A tryptophan on a β-strand is the most distinctive residue of this site on FapR, a transcription factor from a Bacillota bacterium. Much of the remaining site is helical, mixing hydrophobic and charged side chains. Every structure and binding outcome here is a computational prediction, and none comes from an assay.

Target sequence: MRAKKRQRQSELQSLLDDNPFLTDQELAERFAVSIQTIRLDRMELGIPELRERVKMVANDAYAKIKSLGEEELIGDLWQFEPEVRGVSTLDATMEMIYEKTMTVRAEHIFAQANSLAVFMANSSEAITVGASVQFLRPVYAGERLVCTAAIVKREEKRIHMDVTTTSTDSLVFSGKFILGISV

Starting minibinder: SREEEEREFLRGLYEILRKIFSRAKYIPYQYRDEDDPDVRELRKLFKQLKAMLEDIEEKLENLEDPDEILNAIIDFLKKILEYIKVVEKIQSR

Predicted structure:
């Protein structure tokens, strides 16, 4: 049975839906056509090249694994050491700024820190009961905020954390957080 | 250059994989039944993911062949997809 162009393109789409990592060479071998024929088929179907497909799979996997967790986190979890410390990153956007100063609003810097502290408490009912904070310099859109929350002391109903945020190796935020844990 | 652009692209992929890995490290912490075969499979897959990520990081630091790095990244992604399926199985029970 000889595959027509339309049938080949339908089968190609189905194969790449099932395995987005197939190379043009592997597809050319499977369909007994040239690599150039496969490239033209992909272009007509709007299917990106392998490297872009790999990036799409990576982004989709990240979105999926985030959705499987119940904990909310502002920014992205970068490092996690259970019961010790966690690190998150947040890219400052134009939507986070005071328009007149072009600086990131303090509430966004605090929210990243507080959400990481709550995440590290690892309790569905953890509540921030106190925080003593300093905003040490202005932050601008385009900066990457690296926030570290470290557990300093764990008591029966309270967790004490030191939370610091840096950008370009300079300190922009420092806080001492107390989280209440209930049964 | 073209090589510099390709290595920058691969480093960008590595950053995504590292974020995936951090979440994958957190998820087993939520499941405590060590006698559950699915939880044991999850931990086995996590150990493999850790080794694979360390290998990718080393390859990037040593400026190894970009195609070999991409293939290692693809292998990691295949493994994380297996990991995700096991998590989904646990959550659906």
């Amino acid at each position: 049975m000889r595959a027509k162009k339309r049938q080949r393109q339908s089968e190609l789409q189905s194969l790449l839906d099932d395995n987005p990592f197939l190379t043009d060479q592997e597809l050319a071998e499977r369909f007994a056509v040239s690599i150039q024929t496969i490239r033209l088929d992909r272009m007509e179907l709007g299917i990106p090249e392998l490297r872009e497909r790999v990036k799409m799979v990576a982004n989709d996997a990240y979105a999926k694994i985030k959705s499987l967790g119940e904990e909310e986190l502002i920014g992205d979890l970068w490092q996690f050491e259970p019961e010790v410390r966690g690190v998150s990153t947040l890219d400052a956007t134009m939507e986070m700024i005071y328009e007149k100063t072009m600086t990131v609003r303090a509430e966004h810097i605090f929210a990243q820190a507080n959400s990481l502290a709550v995440f590290m408490a690892n309790s569905s009912e953890a509540i921030t009961v106190g925080a003593s904070v300093q905003f040490l310099r202005p932050v601008y859109a385009g900066e990457r905020l690296v926030c570290t929350a470290a557990i300093v002391k764990r008591e029966e109903k309270r967790i004490h954390m030191d939370v610091t945020t840096t950008s370009t190796d300079s300190l922009v935020f420092s806080g001492k957080f107390i989280l209440g844990i209930s049964v | 250059s073209r090589e510099e652009e390709e290595r920058e692209f691969l480093r960008g992929l590595y950053e995504i994989l590292r974020k995936i890995f951090s979440r994958a490290k957190y998820i087993p912490y939520q499941y405590r039944d060590e006698d559950d075969p699915d939880v044991r499979e999850l931990r086995k897959l996590f150990k493999q993911l850790k080794a694979m990520l360390e290998d990718i990081e080393e390859k990037l630091e040593n400026l190894e062949d970009p195609d070999e790095i991409l293939n290692a990244i693809i292998d990691f992604l295949k493994k994380i997809l297996e990991y995700i399926k096991v998590v989904e199985k646990i959550q659906s029970r």

Binder helix 1 runs from target Arg51 past Tyr62 to the strand bearing Trp78, while helix 3 covers target Phe21, Val54 and Leu68. Substitutions are always in the binder, and each variant is compared with the parent sequence, the best design so far.

## Variant 1

Ile20Val, Arg23Lys and Ile74Glu leave predicted binding unchanged. In helix 1, the shorter Val20 loses target Ala61, while Lys23 hydrogen-bonds to the target backbone at Leu73 and Gly75. Binder Lys19 loses its salt bridge to target Asp76, so gains and losses may cancel. The parent sequence stays.

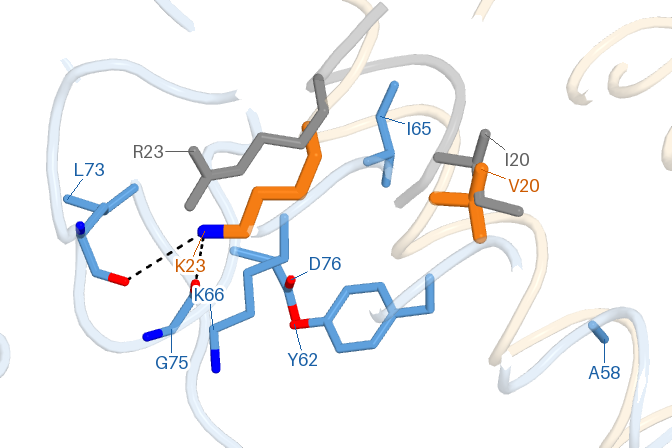
Arg23Lys and Ile20Val near target Tyr62, Ile65 and Gly75, with old side chains gray, new ones orange and target residues blue. The close-ups each come from a single predicted structure, whose polar contacts are dashed; some don't hold up in repeat predictions, and the text doesn't count them.

## Variant 2

Ile16Leu, Lys78Glu and Tyr83Met are predicted to be neutral and are not kept. Leu16 extends from target Ala58 to Asn59 and Tyr62, but Met83 gives up the tyrosine's contact with target Ile65. Binder position 78 rests against target Phe21 with either charge, plausibly through its aliphatic carbons.

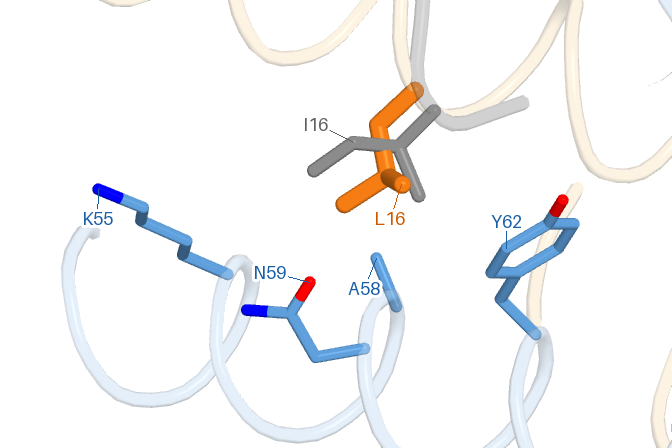
Ile16Leu beside target Ala58, Asn59 and Tyr62.

## Variant 3

With Leu70Glu and Glu88Val, the modelled interface holds level. These helix 3 substitutions make opposite trades: Glu70 exchanges packing on target Leu50 and Val54 for a salt bridge to Arg51, while Val88 exchanges a salt bridge to target Lys64 for packing on Leu68. Neither is retained.

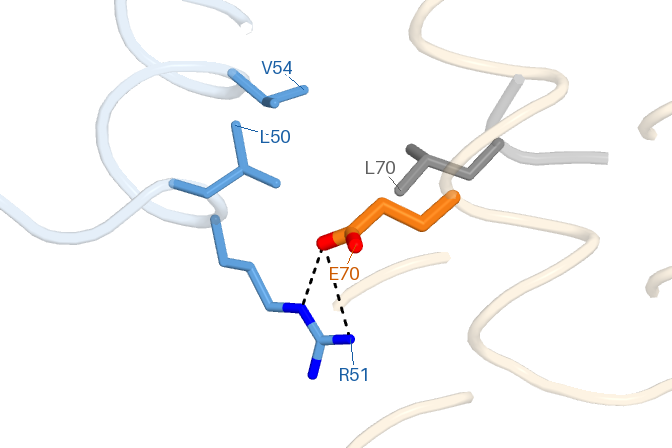
Leu70Glu beside target Leu50, Arg51 and Val54.

## Variant 4

Ile16Thr with Lys25Ser outperforms the parent sequence in silico and replaces it. Thr16, β-branched like isoleucine, still meets target Ala58. Ser25 loses a hydrogen bond to the backbone of target Phe80 and now only grazes that residue, while binder Tyr26 gains contact with target Asn122. These contacts do not readily explain the gain, and neither substitution is tested alone.

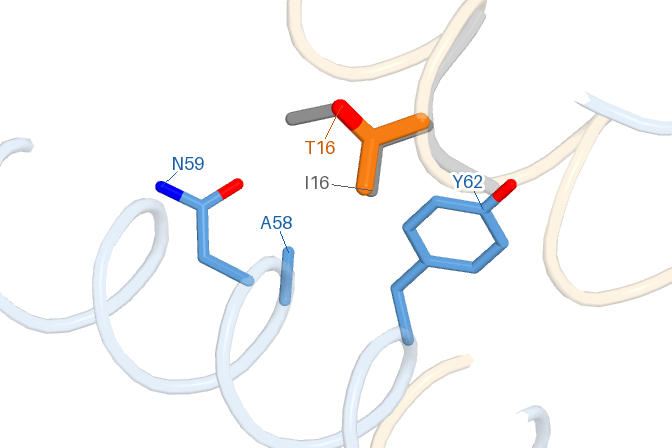
Ile16Thr beside target Ala58, Asn59 and Tyr62.

## Variant 5

Arg23Tyr and Leu77Phe are predicted to be tolerated, without advantage. Tyr23 adds target Tyr62 and Leu77 to the arginine's partners, Ile65 and Lys66. Binder Phe77 keeps target Phe21 and Ala58 but loses Val57. The aromatic rings appear to fit, but are not carried forward.

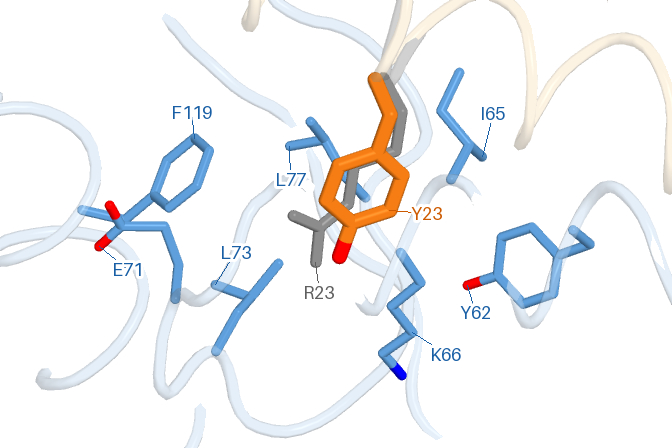
Arg23Tyr among target Tyr62, Ile65, Lys66 and Leu77.

## Variant 6

Predicted binding is unchanged by Lys19Met, Ser22Phe and Ile27Leu, so the parent sequence stands. Met19 preserves the lysine's packing but cannot form its salt bridge to target Asp76. Phe22 loses the serine's hydrogen bond to the target Trp78 backbone and spreads along the strand to Phe80, perhaps compensating. Leu27 shifts from target Ile65 to Leu68.

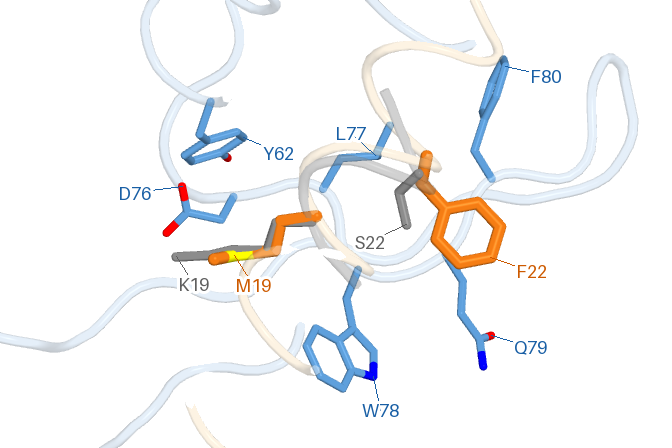
Lys19Met and Ser22Phe along target Asp76, Trp78 and Phe80.

## Variant 7

Glu6Ile, Ile74Tyr and Leu77Phe are predicted to be deleterious and are dropped. Ile6 cannot replace the glutamate's salt bridge to target Arg51, and Tyr74 moves off target Val54 toward Asn19. Binder Phe77 adds target Ala61 and was tolerated in variant 5, making the other substitutions likelier causes.

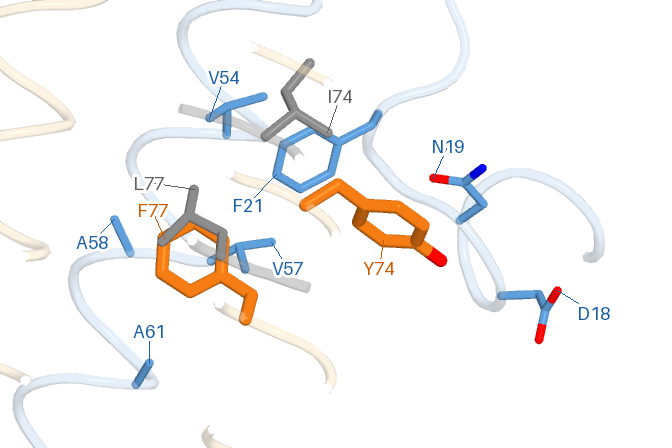
Leu77Phe and Ile74Tyr near target Asn19, Phe21, Val54 and Ala61.

## Variant 8

Phe9Tyr with Val87Met matches the parent sequence in silico and is set aside. Tyr9, with its added hydroxyl, hydrogen-bonds to the backbone of target Arg51 but loses Lys55. Met87 meets target Leu68 just as valine does, so its extra length finds no new partner.

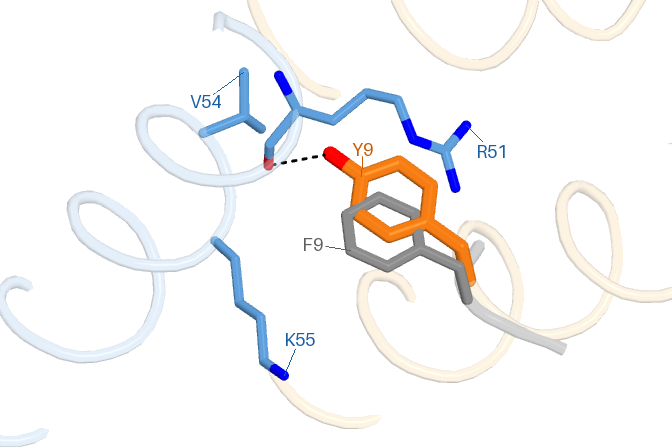
Phe9Tyr beside target Arg51, Val54 and Lys55.

## Variant 9

The modelled interface deteriorates with Glu6Arg, Ser22Lys and Leu77Met, which are discarded. Arg6 puts a positive charge beside target Arg51, turning attraction into probable repulsion. Lys22 loses hold of target Leu77 and Trp78. Binder Met77 keeps the leucine's partners and seems the least likely cause.

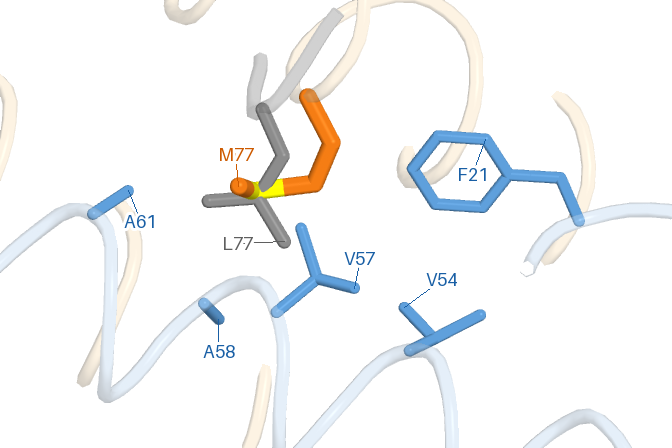
Leu77Met against target Phe21, Val57 and Ala58.

## Variant 10

Lys19Glu and Ser22Asp reduce predicted binding and are not adopted. Glu19 keeps target Tyr62 but loses Asp76 and Trp78, and Asp22 makes no lasting target contact. Uncharged replacements were tolerated at both positions in variant 6, suggesting that acids are a poor match near target Asp76.

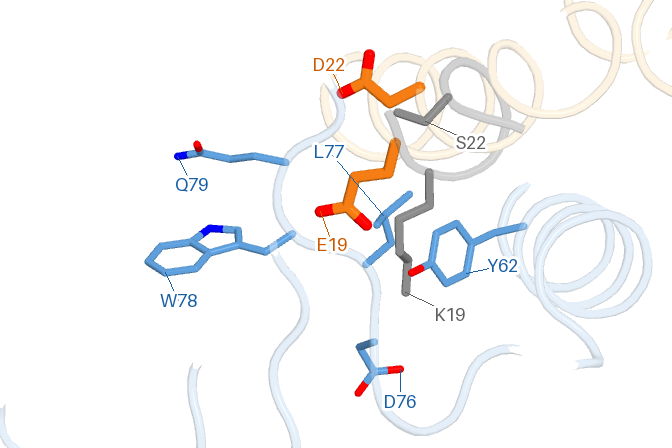
Lys19Glu and Ser22Asp near target Tyr62, Asp76 and Trp78.

## Variant 11

Ser22Ala, Arg23Gln and Phe76Tyr are predicted to be beneficial, and this becomes the parent sequence. Ala22 stays against target Leu77 and Trp78 without the serine's hydrogen bond. Gln23 retains target Ile65 and Lys66, adds a hydrogen bond to Glu71, and may help by removing a positive charge near Lys66. Binder position 76 has no steady target contact before or after. Individual contributions remain unresolved.

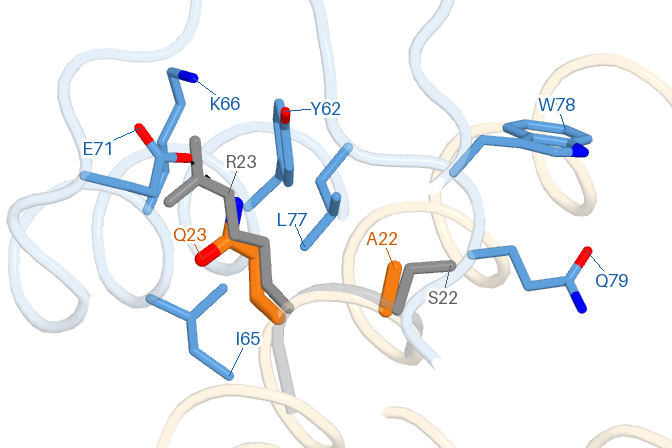
Arg23Gln and Ser22Ala near target Lys66, Glu71, Leu77 and Trp78.

## Variant 12

Gly12Glu, Thr16Ile and Glu64Asp make no difference to predicted binding and are left behind. Glu12 forms a new salt bridge to target Lys55, perhaps too exposed to water to matter. Ile16 adds target Asn59, and binder position 64 lies in a loop off the interface.

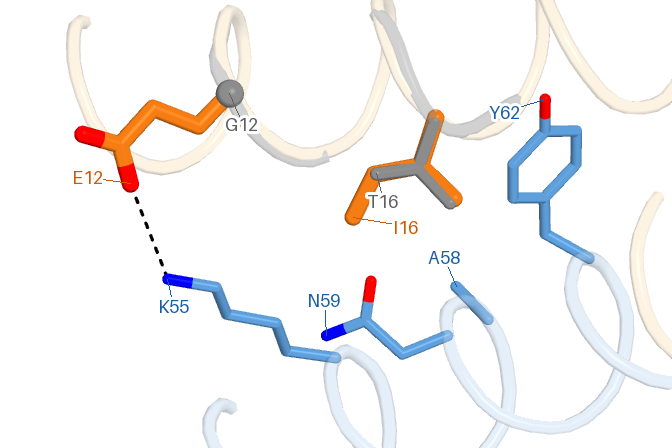
Thr16Ile and Gly12Glu near target Lys55, Ala58 and Asn59.

## Variant 13

Leu70Phe and Lys79Ile are predicted to be neutral, leaving the parent sequence in place. Leu70 now touches only target Val54, and the larger Phe70 also reaches Leu50 and Arg51. Binder position 79 makes no steady target contact. As in variant 3, position 70 appears permissive.

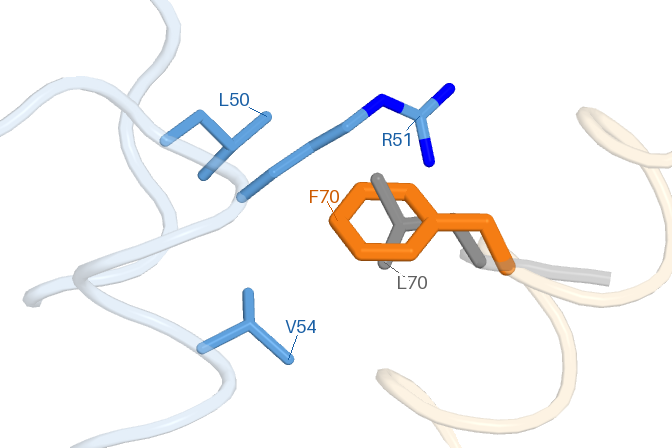
Leu70Phe against target Leu50, Arg51 and Val54.

## Variant 14

Glu6Ile, Ile27Lys and Glu88Tyr underperform in silico and are not kept. The salt bridges from binder positions 6 and 88 to target Arg51 and Lys64 both disappear. Lys27 hydrogen-bonds to the target Leu68 backbone but abandons Ile65 and Gly69, and binder Gln23 loses target Glu71. Any of these could contribute, though the loss of Glu6 recurs from variants 7 and 9.

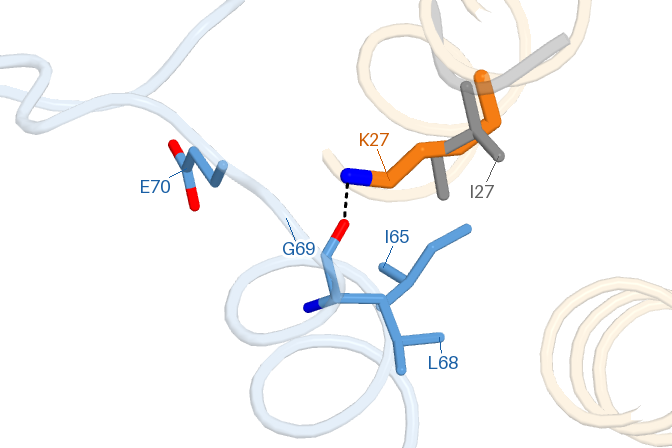
Ile27Lys near target Ile65, Leu68 and Gly69.

## Variant 15

With Tyr14Phe, Thr16Ile and Lys79Ile, predicted binding is unchanged, and the parent sequence remains. Binder positions 14 and 79 stay off the interface, while Ile16 again adds target Asn59. This tolerance hints that Lys25Ser mattered more in variant 4, although the background now differs.

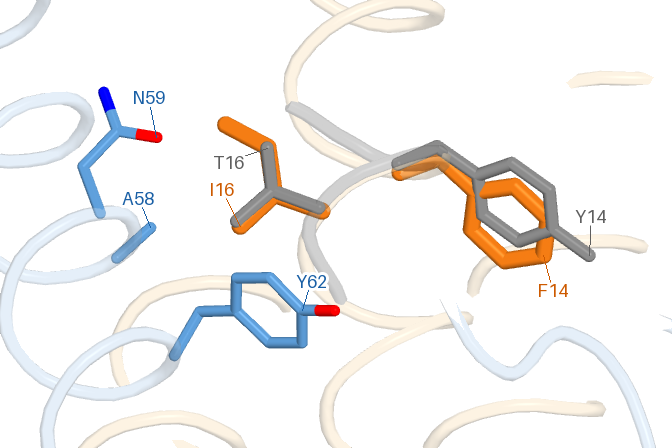
Thr16Ile and Tyr14Phe, shown with target Ala58, Asn59 and Tyr62.

## What the predictions favor

Variant 11 is the best design overall. It carries Ile16Thr, Ser22Ala, Arg23Gln, Lys25Ser and Phe76Tyr, outperforms the starting design in silico, and has a confidently predicted interface.

Final sequence: SREEEEREFLRGLYETLRKIFAQASYIPYQYRDEDDPDVRELRKLFKQLKAMLEDIEEKLENLEDPDEILNAIIDYLKKILEYIKVVEKIQSR

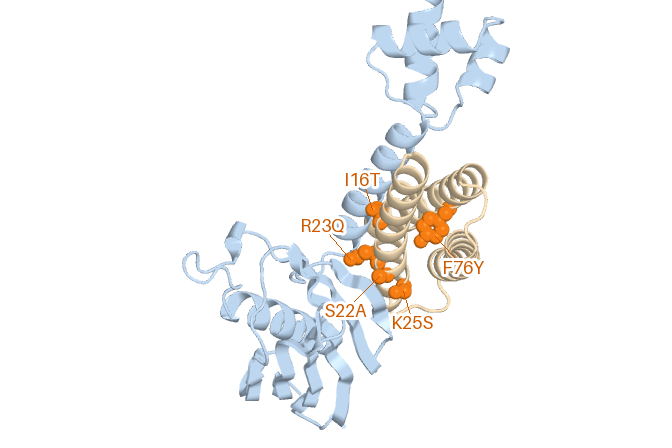
The final complex, with the target pale blue, the binder pale orange and side chains that differ from the start as orange spheres.

Along binder helix 1, the predictions favor glutamate at position 6 opposite target Arg51, and lysine or methionine at 19 beside target Asp76 and Trp78. Position 22 suits an uncharged residue, and the best design pairs alanine there with glutamine at 23 and serine at 25. Hydrophobic residues at 20 and 27 cover target Tyr62 and Ile65. Binder Tyr26 and Tyr29 flank target Phe80, though neither is ever varied.

On helix 3, binder Ile74 and Leu77 provide hydrophobic cover for target Phe21, and Ile84 and Val87 do so for target Ile65 and Leu68. Binder positions 16, 70 and 77 accept several side chains, and extra contacts there bring no evident predicted gain.

The predictions argue against removing the acid at binder position 6, adding one at 19, or placing either charge at 22, and they cast doubt on tyrosine at 74 or 88 and lysine at 27. Each of these warnings is inferred from substitutions made in combination.